# A Minibinder for Minus Agglutinin: Worked Problems

The target is minus agglutinin from Archangiaceae (the sequence may be one domain of it), and the binder is a 68-residue minibinder.

Target sequence: MVDPNAQKQEESEAKPESSGSNRGPPAPLTLERRRPECEPRPVSHLGGDALHDWCADTFPPNYYPGKDVLVDGKRFDALQVGAPVLWEIKTDRFDTYTPFLRNRVISDQVEELRREREIAVACGYGFVVGVSSAAHRTVLLNEEPLLEIVLTGC

Starting binder sequence: QERNAAAEAYAKSSPQARAGYEAFYERLKSVGPDALREIISNFERLLEEAPDHPALQAHRELAREVLQ

Here is the predicted structure of the unmutated complex.
């Protein structure tokens, strides 16, 4: 798949594979998603934000309800049912923030999201960020256009 | 329009599912119609990958009700 815009995205592969690719496999494995560090490992949510955890379990929706997913040592909020896509869920009410707070929040979020996306893609997953408001999406995409961000309302 | 029977069954499946359904509804009322249409479109896209998933069905229908 897909495509393009990878899914989205990913999504499915219908592709079957996003193929990532493969051109020089490590010995002796040839499939990127099968490296041990890329195996998804469910772990309990950290807690402390019940709406965030609920949204992560129900919007994507989460293949491991009640759990985050570790991939290559990085914690993601969910693994999507139906496609190999990792999700990060932000429930900030960003449209209510002052400009000063927006700038602080965005700087930290962009750096974190860049690292998460790199890990997800390197392991053959799609990576999607869910945000509550269009204002939040706009500012994140201005800083990092490679992110795939969907509006969740949560 | 009639509610999806699977969506209603999911909302009754546990106290957490019911609470989440209600909290999401309260947030959806504040996002406005353009955002709701986009959220519905995002659910439709996810449903292509998991067409029978009851949480996706329930939340799509809830967003459709709020848009009306």
């Amino acid at each position: 798949m897909v495509d393009p815009n990878a899914q989205k995205q990913e999504e499915s592969e219908a592709k079957p594979e996003s193929s990532g690719s493969n051109r020089g496999p490590p010995a002796p494995l040839t499939l990127e998603r099968r490296r041990p560090e890329c195996e998804p490992r469910p772990v309990s949510h950290l807690g402390g934000d019940a709406l965030h955890d609920w949204c992560a379990d129900t919007f994507p929706p989460n293949y491991y309800p009640g759990k985050d997913v570790l991939v290559d040592g990085k914690r993601f909020d969910a693994l999507q049912v139906g496609a190999p896509v990792l999700w990060e869920i932000k429930t900030d009410r960003f449209d209510t923030y002052t400009p000063f707070l927006r700038n602080r929040v965005i700087s930290d979020q962009v750096e974190e999201l860049r690292r998460e996306r790199e890990i997800a893609v390197a392991c053959g997953y799609g990576f999607v960020v869910g945000v509550s408001s269009a204002a939040h999406r706009t500012v994140l995409l201005n800083e990092e256009p490679l992110l795939e961000i969907v509006l969740t309302g949560c | 329009q009639e509610r999806n029977a699977a969506a209603e069954a999911y909302a009754k499946s546990s106290p957490q599912a019911r609470a989440g359904y209600e909290a999401f509804y309260e947030r959806l009322k504040s996002v406005g119609p353009d955002a709701l249409r986009e959220i519905i479109s995002n659910f439709e896209r996810l449903l292509e990958e998991a067409p029978d998933h009851p949480a996706l069905q329930a939340h799509r229908e809830l967003a459709r009700e709020v848009l009306q």

Every structure and outcome below is a prediction model's opinion of the interface, computed rather than measured at the bench.

## Trial 1: positions 38, 39 and 49

**Problem.** The template is always the best design so far, here the starting binder. A mutant carries Glu38→Phe + Ile39→Leu + Glu49→Asp, all in the binder's helix 3. How does it compare?

**Solution.** It is predicted to bind far worse, so the template stays. In the template, binder Glu38 forms a salt bridge with target Arg137 and packs on target Leu151, where Ile39 also packs, along with Thr152. Glu49 makes only slight contact near target Gln80. The mutant has no reliable predicted placement, so its new contacts can't be read. One likely factor is that Phe38 has no charge to pair with Arg137, though the edits are not separated.

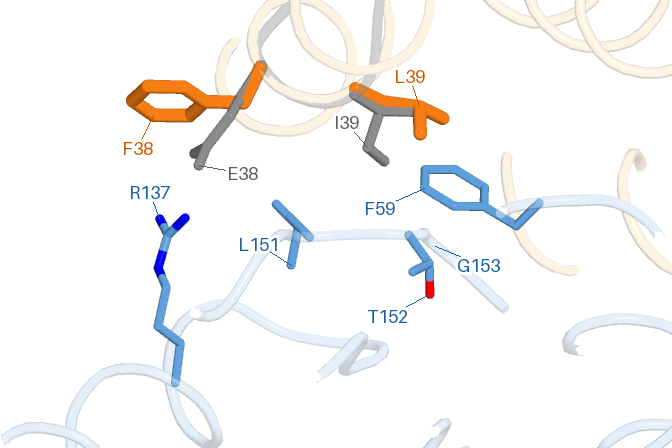
Close-up of Ile39→Leu and Glu38→Phe, with the mutant laid onto the earlier pose: old side chains gray, new ones orange, and target Phe59, Arg137, Leu151, Thr152 and Gly153 blue. Throughout, dashed lines are the polar contacts of just the one model drawn; the description keeps to bonds found in a majority of the models.

## Trial 2: positions 46, 53 and 55

**Problem.** The next mutant has Leu46→Phe at the end of helix 3, His53→Tyr in the following loop and Ala55→Gly in helix 4. What do they do together?

**Solution.** The mutant is predicted to bind better, and all three edits enter the template. Leu46 packs on target Phe59 and Pro60; Phe46 keeps both and adds Pro61, Gln80 and Trp87. His53 packs only on Pro61, while the Tyr53 side chain also hydrogen-bonds to the backbone of target Asp57 and Asn62. Gly55 gives up Ala55's contact with Thr58. The larger aromatic surface at 46 and the new polar contacts at 53 plausibly outweigh that loss.

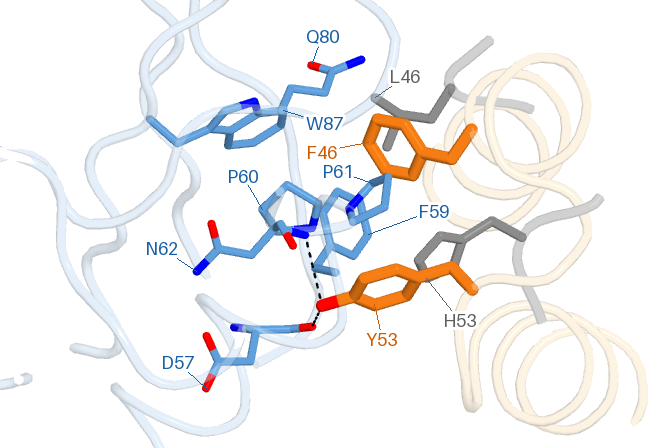
Close-up of Leu46→Phe and His53→Tyr, with target Asp57, Phe59, Pro60, Pro61, Asn62, Gln80 and Trp87.

## Trial 3: positions 24, 27, 46 and 49

**Problem.** Helix 2 takes Phe24→Gly + Arg27→Tyr, and helix 3 takes Phe46→Tyr + Glu49→Leu. Does the balance shift?

**Solution.** Hardly: the mutant is predicted to bind about as well, and the template is kept. Gly24 loses most of Phe24's packing on target Trp54, Gly153 and Cys154. Arg27 hydrogen-bonds to the backbone of target Thr91 and Cys154 but lies close to Arg93, a like charge. Tyr27 packs on Arg93 and bonds to the backbone of Ser132 instead. Tyr46 keeps most of Phe46's contacts, as one aromatic ring replacing another might. Gains and losses may roughly cancel.

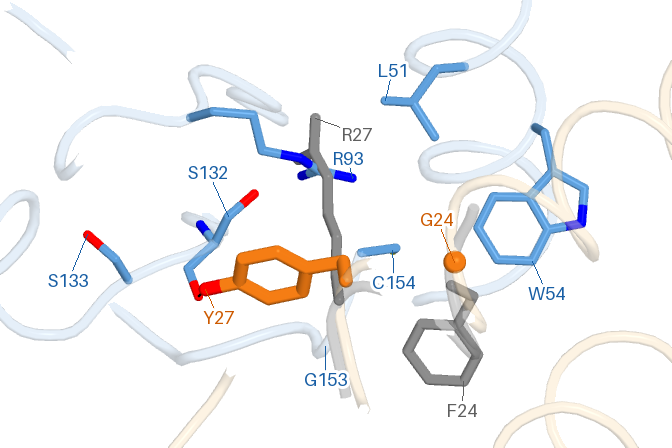
Close-up of Arg27→Tyr and Phe24→Gly, with target Leu51, Trp54, Arg93, Ser132, Ser133, Gly153 and Cys154.

## Trial 4: positions 17, 27, 50 and 59

**Problem.** Four edits arrive together: Ala17→Ser and Arg27→Gln in helix 2, Ala50→Gly in a loop, and His59→Phe in helix 4. What is the result?

**Solution.** This mutant is predicted to bind far worse and is set aside. The template's Arg27 bonds to the backbone of target Thr91 and Cys154, Ala50 packs on Pro61 and Val81, and His59 packs on Trp54 and Thr58; Ala17 only grazes Trp54. No trustworthy pose emerges for the mutant. Losing the charge at 27 is not a sufficient explanation, since Tyr27 held level in Trial 3, and the contacts don't single out a cause.

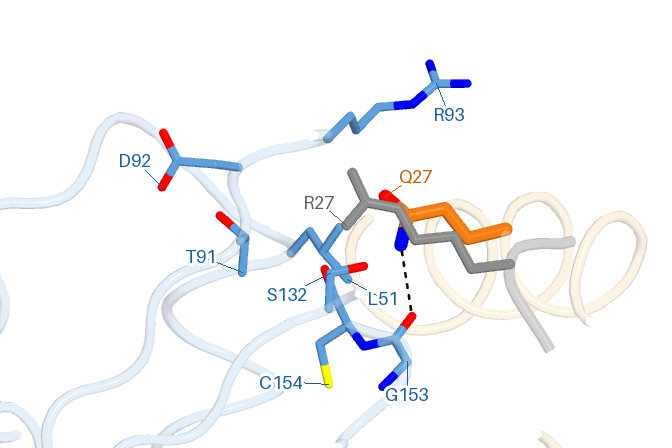
Close-up of Arg27→Gln, with target Leu51, Thr91, Asp92, Arg93, Ser132, Gly153 and Cys154.

## Trial 5: positions 2, 21 and 35

**Problem.** Now the edits are Glu2→Arg near the binder's start, Tyr21→Met in helix 2 and Ala35→Arg in helix 3. Do such peripheral positions matter?

**Solution.** The combination is predicted to destabilize the complex severely, and the template is unchanged. Yet little contact was at stake: Glu2 has no steady target contact, Tyr21 only brushes target Trp54, and Ala35 only brushes Leu151. The model can't place the mutant with confidence, and the contacts don't explain why.

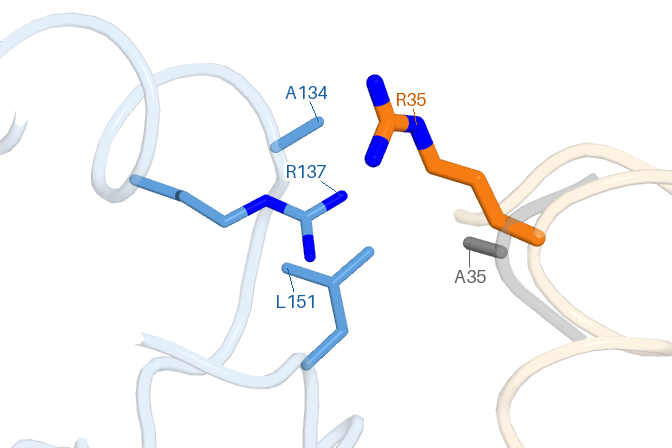
Close-up of Ala35→Arg, with the mutant laid onto the earlier pose and target Ala134, Arg137 and Leu151 drawn.

## Trial 6: positions 23, 27 and 59

**Problem.** Helix 2 receives Ala23→Met + Arg27→Asn, while helix 4 receives His59→Val. What should we expect?

**Solution.** The mutant is predicted to bind far worse, leaving the template as it was. Ala23 sits lightly against target Leu51, Arg27 reaches the backbone of Thr91 and Cys154, and His59 packs on Trp54 and Thr58. The mutant's placement is too uncertain to show what replaces these contacts. Asn27 is much shorter than arginine and may not span the same ground, but the other two edits could contribute.

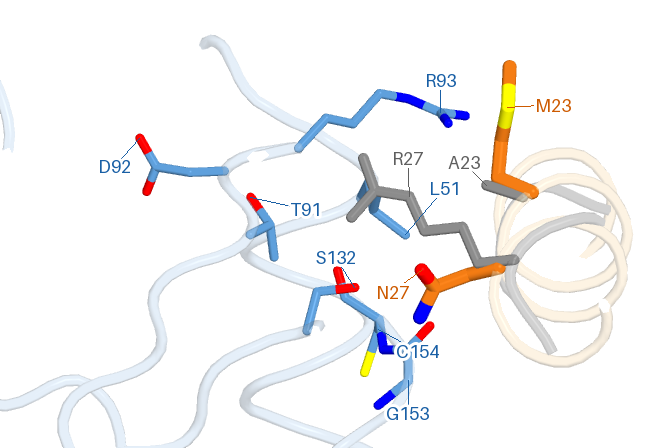
Close-up of Arg27→Asn and Ala23→Met, with the mutant laid onto the earlier pose and target Leu51, Thr91, Asp92, Arg93, Ser132, Gly153 and Cys154 drawn.

## Trial 7: positions 31, 35 and 43

**Problem.** Val31→Lys falls in the loop between helices 2 and 3; Ala35→Arg + Phe43→Val fall in helix 3. How does this mutant fare?

**Solution.** It is predicted to stabilize the complex, and its three edits join the template. Val31 merely grazes target Ser132, whereas Lys31 hydrogen-bonds to that serine's side chain and backbone and packs on Gly153. Arg35 makes only light contact with Ala134 and Leu151, and the smaller Val43 still packs on Phe59. Elsewhere, Tyr10 and Tyr21 now pack on Trp54, while Phe46 loses Pro60 and Pro61. Lysine's polar end, which valine lacks, is a probable contributor.

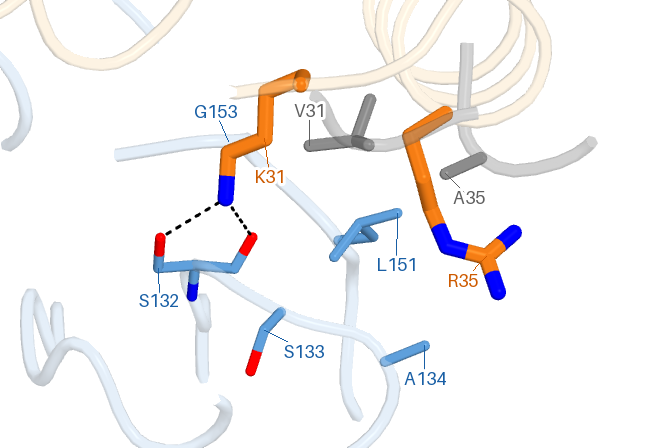
Close-up of Val31→Lys and Ala35→Arg, with target Ser132, Ser133, Ala134, Leu151 and Gly153.

## Trial 8: positions 39, 43 and 45

**Problem.** Three helix 3 edits are combined: Ile39→Arg + Val43→Ile + Arg45→Phe. Does the helix accept them?

**Solution.** Apparently not: the mutant is predicted to bind far worse, and the template stands. Its Ile39 packs on target Leu151, Thr152 and Gly153, its Val43 packs on Phe59, and its Arg45 scarcely meets Val150. No dependable pose is available for the mutant. A charged Arg39 probably suits the greasy side chain of Leu151 poorly, though the blame can't be assigned to one edit.

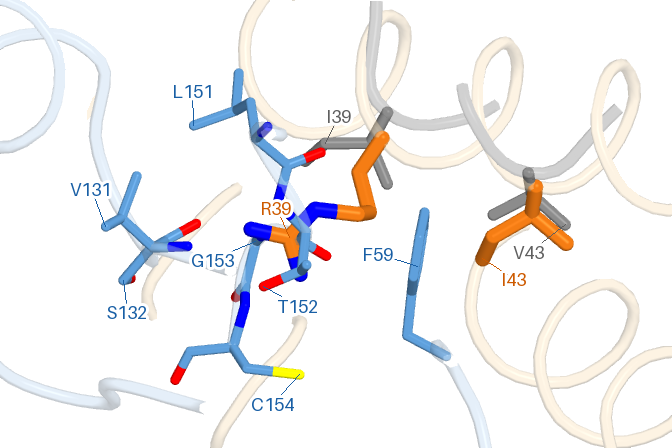
Close-up of Ile39→Arg and Val43→Ile, with the mutant laid onto the earlier pose and target Phe59, Val131, Ser132, Leu151, Thr152, Gly153 and Cys154 drawn.

## Trial 9: positions 31, 39 and 46

**Problem.** The mutant combines Lys31→Thr in the loop with Ile39→Gln + Phe46→Val in helix 3. What happens?

**Solution.** It is predicted to bind far worse, so none of the edits is kept. At stake are Lys31's hydrogen bonds to target Ser132, Ile39's packing on Leu151, Thr152 and Gly153, and Phe46's packing on Phe59, Gln80, Trp87 and Val150. The mutant's own interface is unresolved. Val46 offers less surface than phenylalanine and no aromatic ring, a plausible part of the loss.

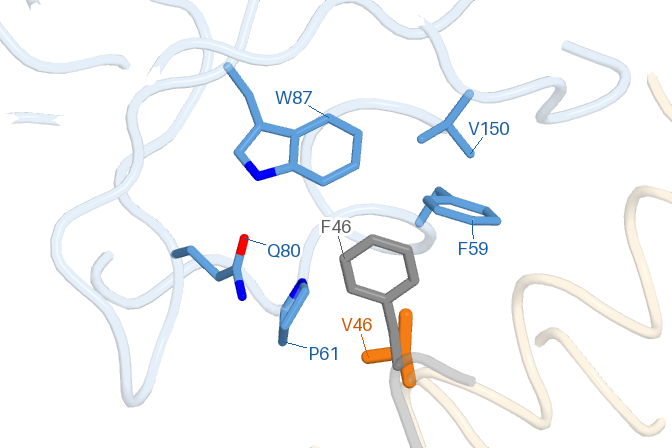
Close-up of Phe46→Val, with the mutant laid onto the earlier pose and target Phe59, Pro61, Gln80, Trp87 and Val150 drawn.

## Trial 10: positions 20, 31 and 59

**Problem.** Consider Gly20→Glu in helix 2, Lys31→Gln in the loop and His59→Asn in helix 4. Can polar replacements serve here?

**Solution.** As a set they are predicted to destabilize the complex strongly, and the template remains. Gly20 lies lightly against target Ala50, Leu51 and Trp54. Lys31 bonds to Ser132, and His59 now bonds to Thr58 and the backbone of Thr152 while packing on Phe59. The mutant's pose is not reliable. Glu20 brings bulk and charge to a place occupied by the smallest residue, which may hurt.

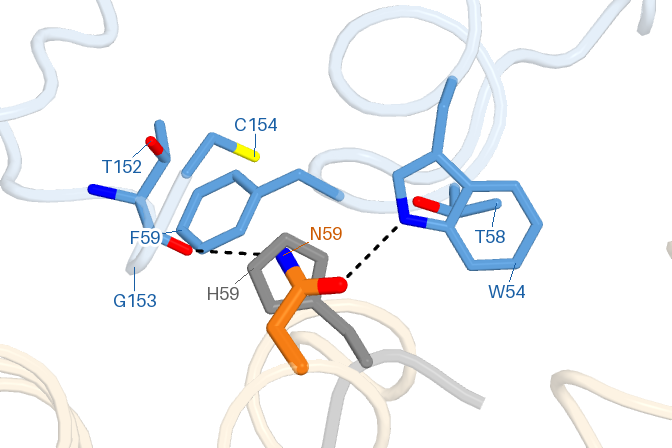
Close-up of His59→Asn, with target Trp54, Thr58, Phe59, Thr152, Gly153 and Cys154.

## Trial 11: positions 17, 28 and 53

**Problem.** Helix 2 gains bulk through Ala17→Val + Leu28→Phe, and the loop takes Tyr53→His. Is this a good exchange?

**Solution.** No, the mutant is predicted to bind far worse and the template is retained. There are gains: Val17 packs on target Trp54 and its backbone hydrogen-bonds to it, and Phe28 packs on Gly153. But His53 keeps only Pro61, losing Tyr53's bonds to the backbone of Asp57 and Asn62 and its packing on Asp57, Thr58 and Asn62. That loss may dominate, although the helix 2 edits are not ruled out.

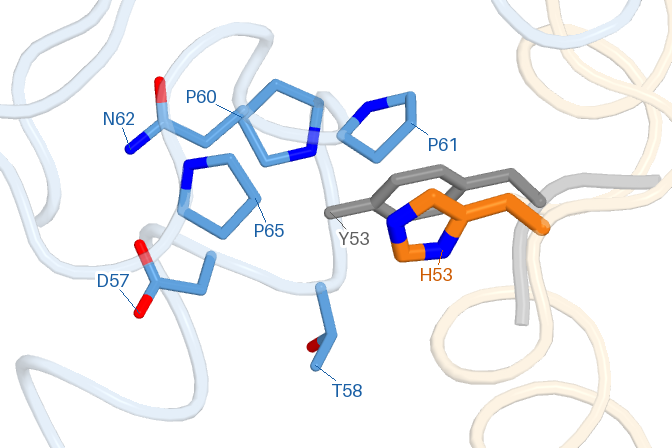
Close-up of Tyr53→His, with target Asp57, Thr58, Pro60, Pro61, Asn62 and Pro65.

## Trial 12: positions 4, 16, 21 and 49

**Problem.** This mutant has Asn4→Leu near the start, Gln16→Lys + Tyr21→Met in helix 2, and Glu49→Gln in helix 3. Where does it land?

**Solution.** It is predicted to bind better, and all four edits pass into the template. Gln16 packs on target Ala50; Lys16 does too, and adds a salt bridge with Asp53. Met21 still packs on Trp54, as Tyr21 did. Position 4 has no steady target contact before or after, and Gln49 loses Glu49's hydrogen bond to Gln80. The new pairing of opposite charges at 16 is the clearest candidate for the gain.

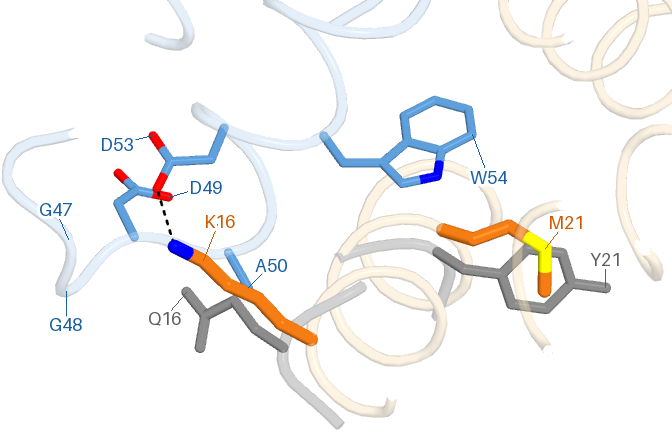
Close-up of Gln16→Lys and Tyr21→Met, with target Gly47, Gly48, Asp49, Ala50, Asp53 and Trp54.

## Trial 13: positions 31, 42 and 62

**Problem.** The edits are Lys31→Asn in the loop, Asn42→Tyr in helix 3 and Leu62→Trp in helix 4. Does the added aromatic bulk pay off?

**Solution.** The mutant is predicted to bind far worse, and the template is untouched. Asn31 barely meets target Ser132 and Gly153, without Lys31's hydrogen bonds. Tyr42 still packs on Phe59 and Val150 but loses Asn42's bond to the backbone of Leu151. Trp62 drops Leu62's contact with Trp54. The lost polar contacts may matter most, but the three edits can't be told apart.

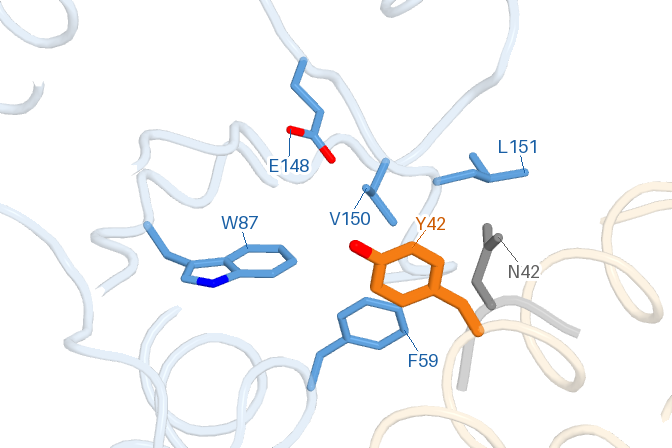
Close-up of Asn42→Tyr, with target Phe59, Trp87, Glu148, Val150 and Leu151.

## Trial 14: positions 16, 39 and 53

**Problem.** Lys16→Phe in helix 2, Ile39→Leu in helix 3 and Tyr53→Phe in the loop are tried together. Is the interface preserved?

**Solution.** It is not: the mutant is predicted to bind far worse, in a different pose, and the template stays. Phe16 leaves target Ala50 and Asp53 for Thr152 and Gly153, Leu39 moves to Gly82, and Phe53 packs on Tyr63, Pro65 and Val81. Phe16 can't form the salt bridge with Asp53, and Phe53 lacks tyrosine's hydroxyl; either could loosen the original arrangement.

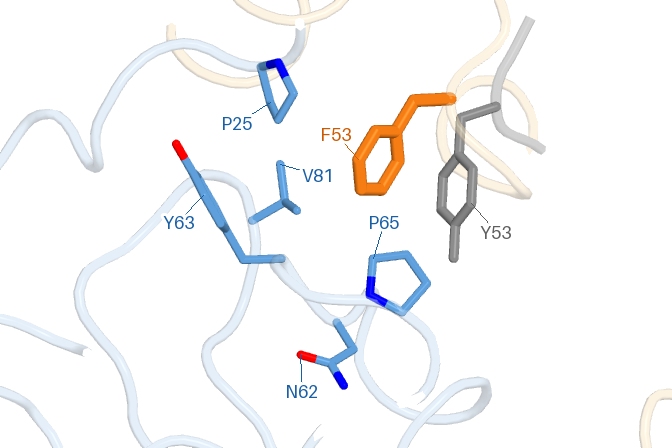
Close-up of Tyr53→Phe, with the old binder laid onto the new pose and target Pro25, Asn62, Tyr63, Pro65 and Val81 drawn.

## Trial 15: positions 24, 38 and 58

**Problem.** Phe24→Gln alters helix 2, Glu38→Ile helix 3 and Ala58→Leu helix 4. What follows from swapping polar and nonpolar character?

**Solution.** The mutant is predicted to bind far worse, again with a shifted pose, and the template holds. Phe24's packing on target Trp54, Gly153 and Cys154 gives way to faint contact with Trp87 and Val150. Ile38 and Leu58 find no steady partner. Ile38 can't replace Glu38's charge pairing with Arg137, a reasonable partial explanation.

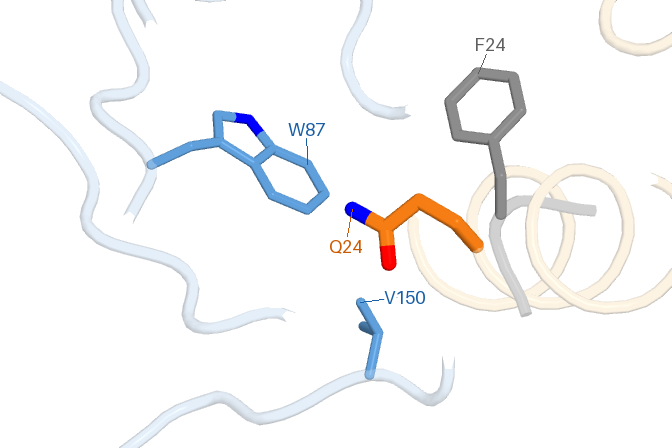
Close-up of Phe24→Gln, with the old binder laid onto the new pose and target Trp87 and Val150 drawn.

## Trial 16: positions 21, 23 and 50

**Problem.** Met21→Tyr returns an earlier residue to helix 2, beside Ala23→Ser; Ala50→Ser changes the loop. Are these small steps harmless?

**Solution.** Together they are predicted to bind far worse, and the template is kept. There, Met21 packs on target Trp54, Ala23 on Leu51 and Ala50 on Pro61. The mutant can't be placed with confidence. Tyr21 belonged to earlier templates, so it is not plainly unsuitable, and the contacts leave the size of the drop unexplained.

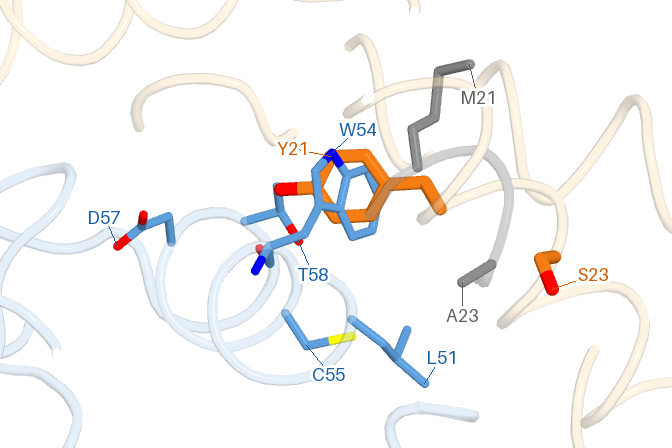
Close-up of Met21→Tyr and Ala23→Ser, with the mutant laid onto the earlier pose and target Leu51, Trp54, Cys55, Asp57 and Thr58 drawn.

## Trial 17: positions 39, 53 and 59

**Problem.** Ile39→Leu in helix 3, Tyr53→Asn in the loop and His59→Gly in helix 4 form one mutant. How much does it change?

**Solution.** It is predicted to bind worse, and the template is not replaced. Leu39 keeps target Thr152 but loses Leu151 and Gly153. Asn53 only touches Asp57 and Pro61 lightly, and Gly59 loses His59's bonds to Thr58 and the backbone of Thr152. Tyr10 also loses its packing on Trp54 and Thr58. Smaller side chains at 53 and 59 probably leave less to hold the target.

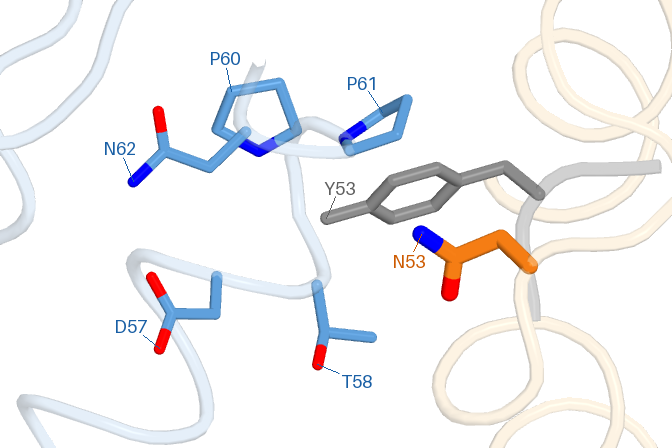
Close-up of Tyr53→Asn, with target Asp57, Thr58, Pro60, Pro61 and Asn62.

## The overall best

The best design is the mutant from Trial 12, which also carries the edits kept from Trials 2 and 7. It is predicted to bind far better than the starting binder.

Final binder sequence: QERLAAAEAYAKSSPKARAGMEAFYERLKSKGPDRLREIISNVERFLEQAPDYPGLQAHRELAREVLQ

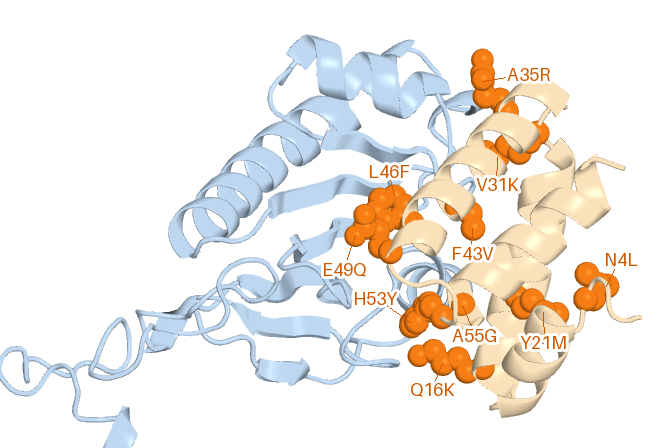
The whole final complex, with the target pale blue, the binder pale orange, and the side chains that differ from the start shown as orange spheres.

## What this target wants from a binder

The predictions favor a large aromatic at binder position 46, against target Phe59 and Trp87: Phe and Tyr score about alike, while Val appears only in a much weaker mutant. They favor Tyr at 53, which both packs and hydrogen-bonds near Asp57 and Asn62; His, Phe and Asn all appear in weaker mutants.

Charge seems to help where it has a partner: Lys16 with Asp53, and Glu38 with Arg137. Lys31 suits Ser132, and Thr, Gln and Asn there all accompany losses. Ile39 is best left alone, since Leu, Arg and Gln each coincide with a decline. The same holds for His59, where Phe, Val, Asn and Gly were tried.

Position 27 is less clear: Tyr holds level, but Gln and Asn come with large drops. Phe24 packs well, yet Gly in its place is part of a mutant that scores level.

What to avoid, then, is giving up the charge pairs, shrinking the aromatics at 46 and 53, or putting charge at 39. Every mutant here combines several edits, so these lessons are leads to test one edit at a time.